Scientist: The target is coiled-coil-helix-coiled-coil-helix domain-containing protein 7, from the fish Denticeps clupeoides, and one residue of its site stands out: an aspartate on a helix, a negative charge amid many greasy side chains. What does the starting nanobody put against it? Here are the two sequences, each numbered straight along the chain.
Target: MMSAGATKVRNQDANPCIDESDASQKCLDRNSYDKAMCSAFFQRYKACRKYWHGVMIQRRRDGVTPDMPTAAEREQILTALGGKPY
Starting nanobody: QVQLQESGGGLVQAGGSLRLSCAASGSTFSTYAMGWYRQAPGKQRELVAVIYREYINYADSVKGRFTISRDNAKNTVYLQMDSLRPEDTAVYYCNAARIPTLSGNYWGQGTQVTVSS

In silico complex, binder last:
């Protein structure tokens, strides 16, 4: 169990694409908000959102709760996929 | 519930090609990640390629040379292996894992691929 001191105040269990969102924002900050320079980061963020939404929908159909997989469940799924599919 | 049968292995010269097939029976593919793993003598089994819905992932060592695909009408997944190298020599196993719950994890018997110099 990690200590609380350096942990972000973000709900990782409900928010599967935190890292991709942060990477997009970091790109914008470094490039004076030039969106064209950051297109690949936006595409990865969108792909991340699409992927986990699809998993969530399938879990709803299967009656699995929570419908959005927790952070731990998502890591197991990504391991089965050989890494991020985004 | 899912039974998997690999075919298409064999002996091939370096630079050659093989196409592996994995026929599944007993269930639909739509909720399963279908994958190819390989195990060389004295090594741990490693992921080669996986397909789930429209998403595909490859081990770095095979990117650009191997292609995974599926035919839902035949409940079959394929691994097209091009530009084969001696280090690709292994027993290749088909795997099916049900993604939303990670329930169900099925393996085929394996098919030998041998790449000679």
């Amino acid at each position: 169990m990690m200590s609380a001191g350096a942990t972000k105040v973000r709900n990782q269990d409900a928010n599967p694409c935190i890292d991709e969102s942060d990477a997009s924002q970091k790109c914008l900050d470094r490039n004076s908000y030039d969106k064209a320079m950051c297109s690949a980061f936006f595409q990865r963020y969108k792909a991340c959102r699409k992927y986990w939404h699809g998993v969530m929908i399938q879990r709803r159909r299967d009656g699995v709760t929570p419908d959005m997989p927790t952070a731990a469940e998502r890591e197991q799924i990504l391991t089965a996929l050989g890494g991020k599919p985004y | 519930q899912v039974q998997l049968q690999e075919s298409g292995g064999g002996l091939v010269q370096a630079g050659g090609s093989l196409r592996l097939s994995c026929a599944a029976s007993g269930s639909t593919f739509s909720t399963y990640a279908m994958g190819w793993y390989r195990q060389a003598p004295g090594k741990q089994r490693e992921l080669v390629a996986v397909i789930y819905r429209e998403y595909i992932n490859y081990a770095d060592s095979v990117k650009g040379r191997f292609t995974i695909s599926r035919d839902n009408a035949k409940n079959t997944v394929y691994l097209q292996m091009d530009s084969l190298r001696p280090e690709d020599t292994a027993v290749y196993y088909c795997n099916a894992a049900r993604i939303p719950t990670l329930s169900g994890n099925y393996w085929g018997q394996g098919t030998q691929v041998t790449v000679s110099s």

Colleague: The aspartate is the target's D62, and the binder's R98, in the CDR3 loop, forms a salt bridge with it. Nearby in CDR3, I99 and L102 cover the target's I77, and P100 lies against Q58. From CDR2, V50, Y52 and Y55 reach the target's Y51, L81 and P85, while N57 hydrogen-bonds to the backbone of L81 and G82. All of this is computed: the complexes are models, and the binding outcomes are predictions drawn from them, not measurements.

Scientist: Start beside that arginine, in CDR3. Does A97E leave the predicted affinity of the binder intact?

Colleague: Yes, predicted affinity is about intact, and the reference stays as it is. A97 has no lasting contact with the target, and E97 only grazes the target's A80. Its neighbors shift a little, with T101 touching D62 and L102 touching E73. The new charge probably matters little because it finds no partner on the target.

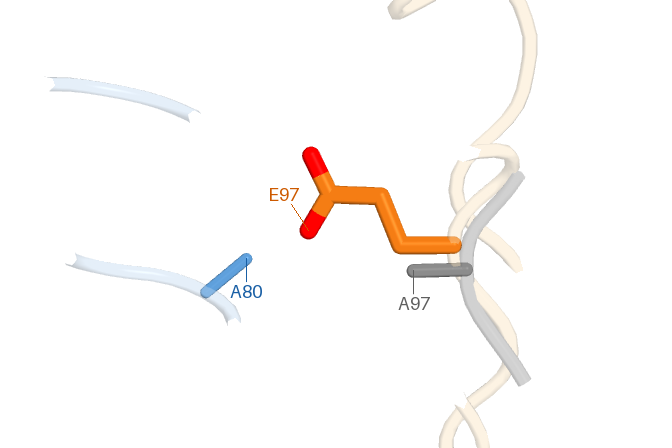
Close-up of A97E near the target's A80, with the old side chain in gray, the new one in orange and the target's residue in blue. Here and below, any dashes link polar atoms that lie close in one sampled model; the text goes by what most predictions agree on, which may be fewer bonds.

Scientist: Now the residue facing D62. How does R98Y alter the predicted interaction between binder and target?

Colleague: The interaction is predicted to be enhanced, so Y98 joins the reference. R98 has its salt bridge with D62. Y98 gives up that charge pairing but hydrogen-bonds to both D62 and Q58, and also rests against D62. A likely reason is that tyrosine's polar hydroxyl and broad ring serve two target residues where arginine serves one.

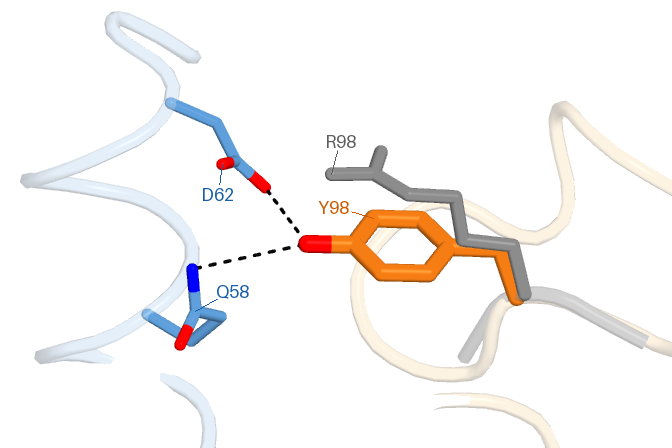
Close-up of R98Y with the target's Q58 and D62.

Scientist: Over to CDR2. With the Y52R variant, does the binder become less sticky toward the target, as far as the models can tell?

Colleague: Yes, less sticky by prediction, and Y52 stays. Y52 sits against the target's Y51 and L81. R52 keeps L81 but loses Y51, and a new hydrogen bond from the binder's Y55 to the backbone of G83 doesn't make up for it. Losing the contact between two aromatic rings may be the cost.

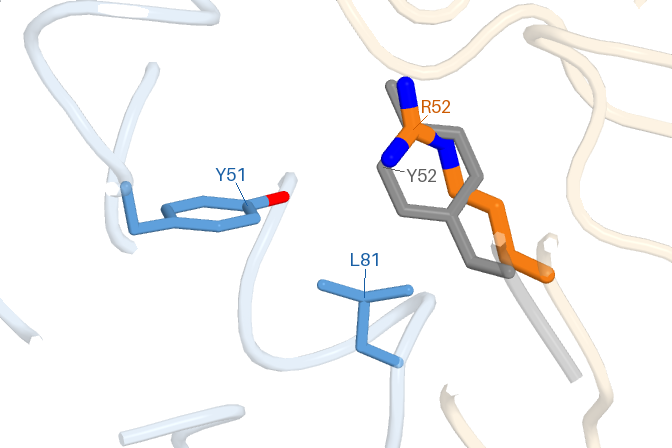
Close-up of Y52R with the target's Y51 and L81.

Scientist: Next, a double variant, Y55M with L102Y, one mutation in CDR2 and one in CDR3. Would it be expected to bind the target less well than the reference?

Colleague: Yes, far less well by prediction, so neither mutation is kept. Y55 lies against the target's Y51 and P85, and L102 against Q76 and I77. With both replaced, the model no longer gives a trustworthy placement of the binder, so there are no new contacts to interpret. The two mutations come together, so the blame can't be divided.

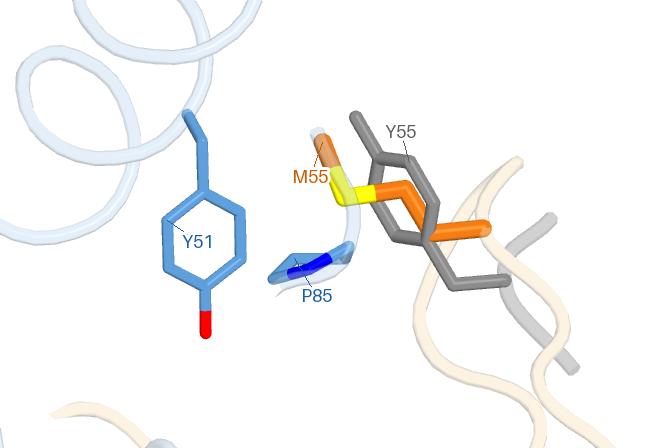
Close-up of Y55M with the target's Y51 and P85.

Scientist: Another pair: N57V in CDR2 and Y98F in CDR3. Does this variant leave the predicted affinity intact?

Colleague: No, predicted affinity drops sharply, and the reference is unchanged. N57 hydrogen-bonds to the backbone of L81, and Y98 to Q58 and D62. Valine and phenylalanine have no side-chain group able to make those bonds, which may be why the modeled placement becomes unreliable. Which loss weighs more can't be told from this variant.

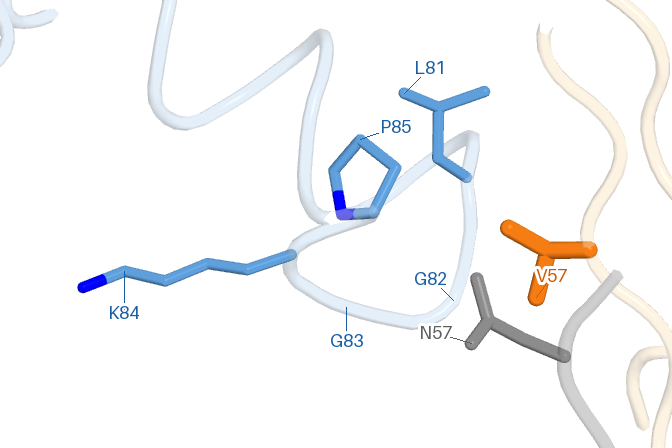
Close-up of N57V with the target's L81, G82, G83, K84 and P85.

Scientist: Back to position 52, this time with a polar, uncharged side chain. How does Y52Q alter the predicted interaction?

Colleague: It is greatly enhanced, by prediction, and Q52 enters the reference. Y52 touches both Y51 and L81. Q52 still covers L81 and now hydrogen-bonds to the target's Y51. So glutamine keeps hold of both residues, whereas R52 lets go of Y51. That is a plausible reason, though a gain this large may have other sources.

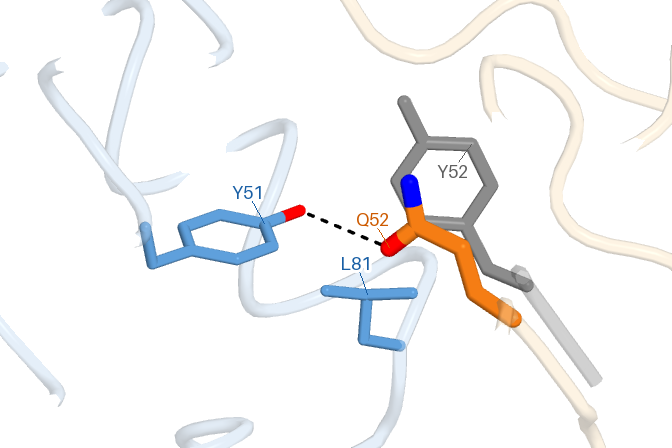
Close-up of Y52Q with the target's Y51 and L81.

Scientist: P100 is in the middle of CDR3, against Q58. With P100W, does the binder become less sticky toward the target in the predictions?

Colleague: Yes, less sticky, so P100 stays. The contacts don't explain it well. W100 keeps Q58 and the backbone hydrogen bond to R59, and it adds V55. Elsewhere the binder's R53 gains a hydrogen bond to Q58 and L102 touches E73, while T31 loses Q58. Perhaps the bulk of tryptophan carries a cost that the contacts don't show.

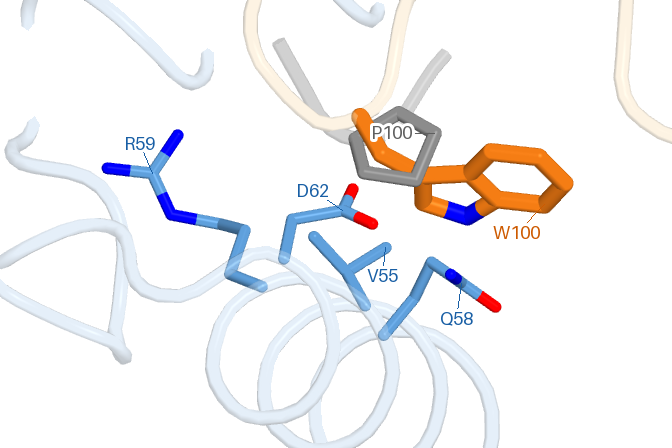
Close-up of P100W with the target's V55, Q58, R59 and D62.

Scientist: And Y98, now facing D62 in the reference? Would the Y98T variant be predicted to bind less well?

Colleague: Yes, far less well, and Y98 stays. T98 makes no lasting contact with the target, so the links to Q58 and D62 disappear. The hydrogen bond from Q52 to the target's Y51 goes too. I99 and P100 pick up A80, V55 and R59, without rescuing the prediction. Threonine has a hydroxyl, but it is probably too small to replace tyrosine here.

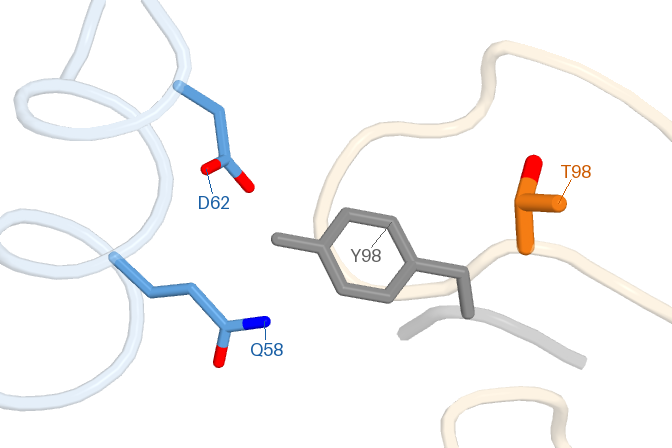
Close-up of Y98T with the target's Q58 and D62.

Scientist: L102 is at the far end of the CDR3 contacts, on Q76 and I77. Does L102F leave the predicted affinity intact?

Colleague: No, predicted affinity drops, and L102 is retained. F102 still touches Q76 but loses I77. Two neighbors also let go: I99 leaves L81, and T101 leaves V64. Both side chains are greasy, so the larger, flat ring may simply fit this spot less well than leucine.

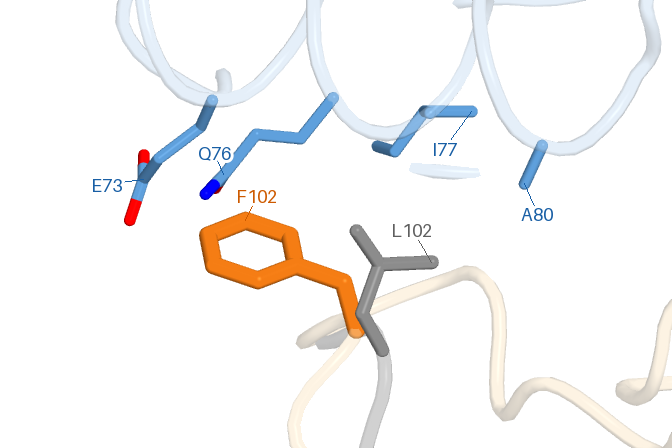
Close-up of L102F with the target's E73, Q76, I77 and A80.

Scientist: Now two CDR2 mutations together, Y55F and N57T. How do they alter the predicted interaction?

Colleague: It is enhanced, by prediction, and both F55 and T57 are carried forward. Y55 hydrogen-bonds to the backbone of L81 and lies against L81, K84 and P85; F55 covers K50, Y51 and P85 instead. T57 makes only light contacts, losing N57's hydrogen bonds to the backbone of L81 and G82. Meanwhile R53 hydrogen-bonds to the backbone of Y51 and touches G54, and the binder's E54 forms a salt bridge with K50. The new contacts around K50 and Y51 may outweigh the lost bonds, but this variant can't say which mutation deserves the credit.

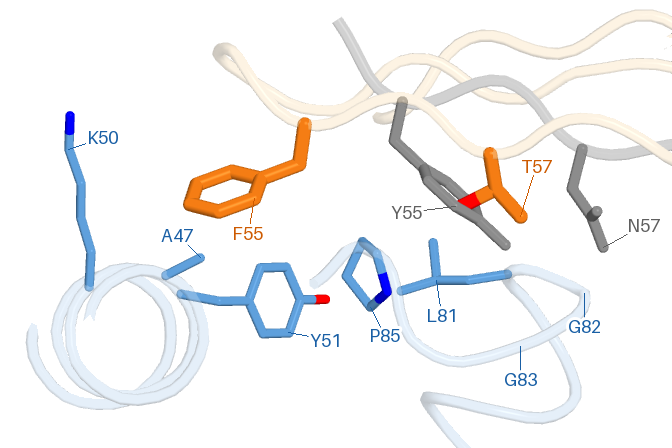
Close-up of Y55F and N57T with the target's A47, K50, Y51, L81, G82, G83 and P85.

Scientist: Back to D62. With Y98E, does the binder become less sticky toward the target by prediction?

Colleague: Yes, much less sticky, and the reference holds. E98 has no lasting contact with the target, where Y98 hydrogen-bonds to D62 and rests against it. I99 also loses L81, and P100 loses its backbone hydrogen bond to R59. Glutamate and D62 are both negative, so repulsion is a likely reason.

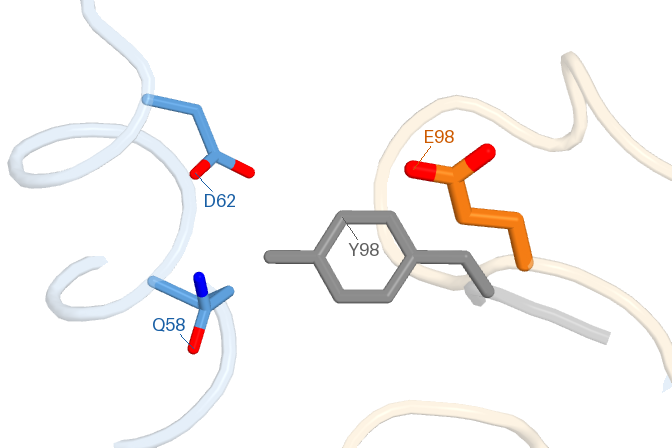
Close-up of Y98E with the target's Q58 and D62.

Scientist: A pair again: R53T in CDR2 with L102N in CDR3. Would this variant be expected to bind less well than the reference?

Colleague: Yes, less well by prediction, so both original residues stay. T53 has no lasting contact, giving up the hydrogen bond to the backbone of Y51 and the touch on G54. N102 only brushes Q76 and A80, losing I77. Y98 gains a hydrogen bond to Q58, which isn't enough. Both positions lose contacts, so the drop can't be pinned on either.

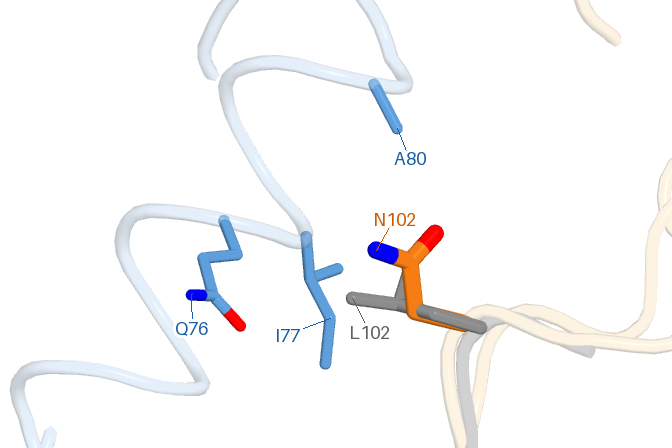
Close-up of L102N with the target's Q76, I77 and A80.

Scientist: What about F55Y, with T57 left in place? Does it keep the predicted affinity intact?

Colleague: No, predicted affinity drops sharply, and F55 stays. Y55 still touches Y51 and P85 but loses K50, and R53 loses both Y51 and G54. Q52, Y98 and T101 gain contacts with L81, Q58 and V64, without compensating. The only chemical difference is one hydroxyl, so this spot seems to favor a purely nonpolar ring, at least alongside T57.

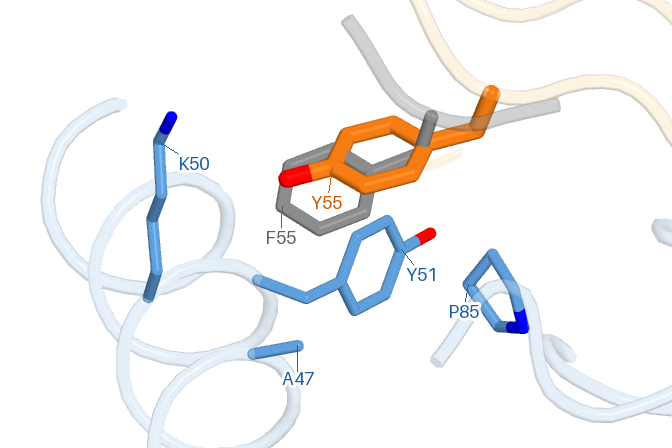
Close-up of F55Y with the target's A47, K50, Y51 and P85.

Scientist: Position 100 once more, with a small polar residue. How does P100S alter the predicted interaction?

Colleague: It leaves the interaction about unaltered, by prediction, so P100 remains. S100 keeps the backbone hydrogen bond to R59 and stays against Q58, adding a hydrogen bond there but losing the side-chain contact with R59. The small gains and losses may roughly cancel.

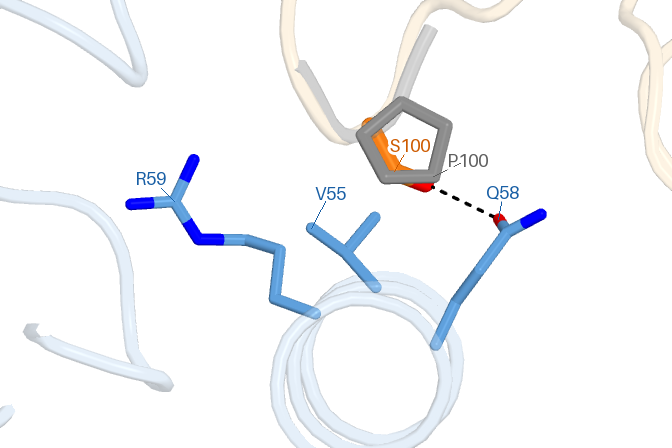
Close-up of P100S with the target's V55, Q58 and R59.

Scientist: And L102P? Is the binder predicted to become less sticky toward the target?

Colleague: Yes, far less sticky, and L102 stays. P102 only skims Q76 and loses I77, while Y98 no longer rests against D62. T101 regains V64, to little effect. Proline is smaller than leucine and more rigid, so it may both fill the spot poorly and disturb the loop.

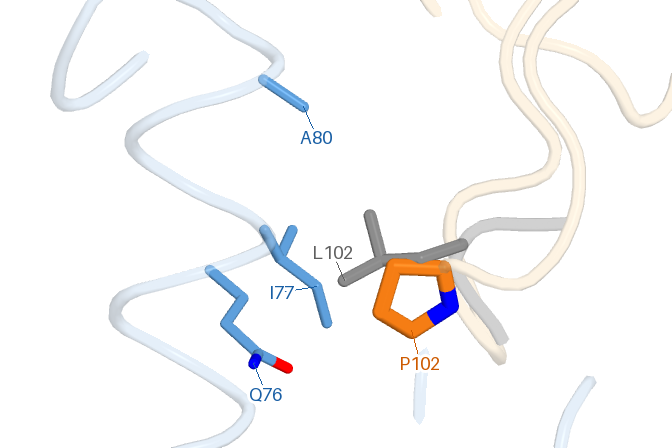
Close-up of L102P with the target's Q76, I77 and A80.

Scientist: Then T57V, in CDR2. Would it be predicted to bind less well than the reference?

Colleague: No, about as well, so T57 stays. T57 lightly touches L81, G83, K84 and P85, while V57 sits against G82 and P85. The two side chains are similar in size, and threonine's hydroxyl makes no hydrogen bond to the target here, so little seems to be lost without it.

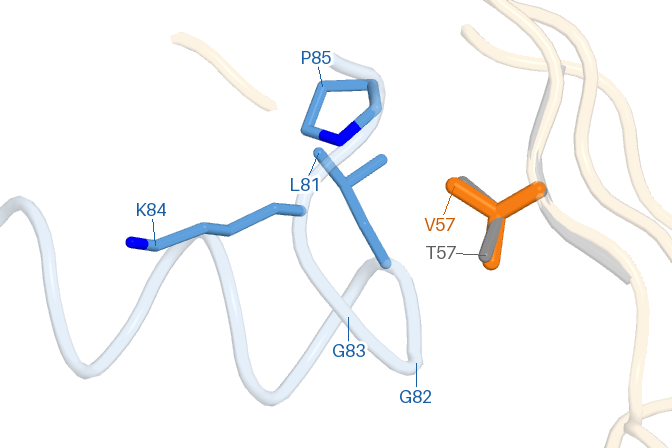
Close-up of T57V with the target's L81, G82, G83, K84 and P85.

Scientist: So which design stands at the end, and how does it compare with the start?

Colleague: The start plus R98Y, Y52Q, Y55F and N57T, predicted to bind far better than the starting nanobody.
Best design: QVQLQESGGGLVQAGGSLRLSCAASGSTFSTYAMGWYRQAPGKQRELVAVIQREFITYADSVKGRFTISRDNAKNTVYLQMDSLRPEDTAVYYCNAAYIPTLSGNYWGQGTQVTVSS

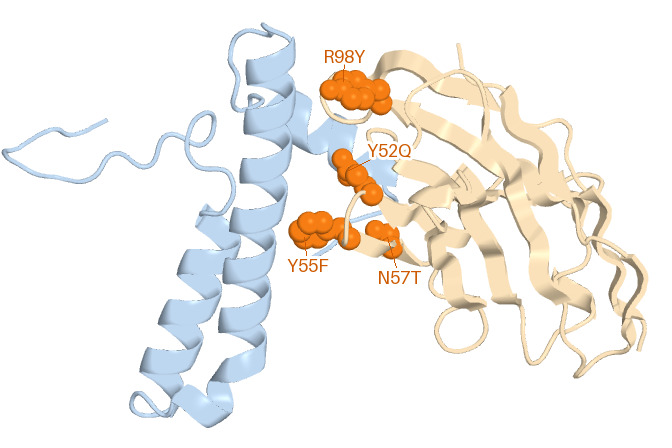
The whole final complex, target in pale blue and binder in pale orange, with the side chains that differ from the start as orange spheres.

Scientist: What does this target want from a binder, then?

Colleague: Facing D62, the predictions favor tyrosine at 98. Arginine does less well, and threonine and glutamate do far worse, so avoid small or negative side chains there. Phenylalanine is tried only alongside N57V, so its own effect is open.

Against Y51, they favor glutamine at 52, over tyrosine and then arginine. At 55, near K50, Y51 and P85, they favor phenylalanine over tyrosine; methionine fails only in a pair. R53 and E54 add polar contacts to Y51 and K50, though neither is tested alone.

On Q76 and I77, keep leucine at 102: phenylalanine is worse and proline far worse. I99, on I77 and L81, is never varied. At 100, proline or serine serves, and tryptophan is best avoided. Positions 57 and 97 look more forgiving: threonine and valine are about equal at 57, as are alanine and glutamate at 97.

In short, the predictions favor a tyrosine for the aspartate, nonpolar side chains of the right shape for the greasy patches, and a glutamine for Y51.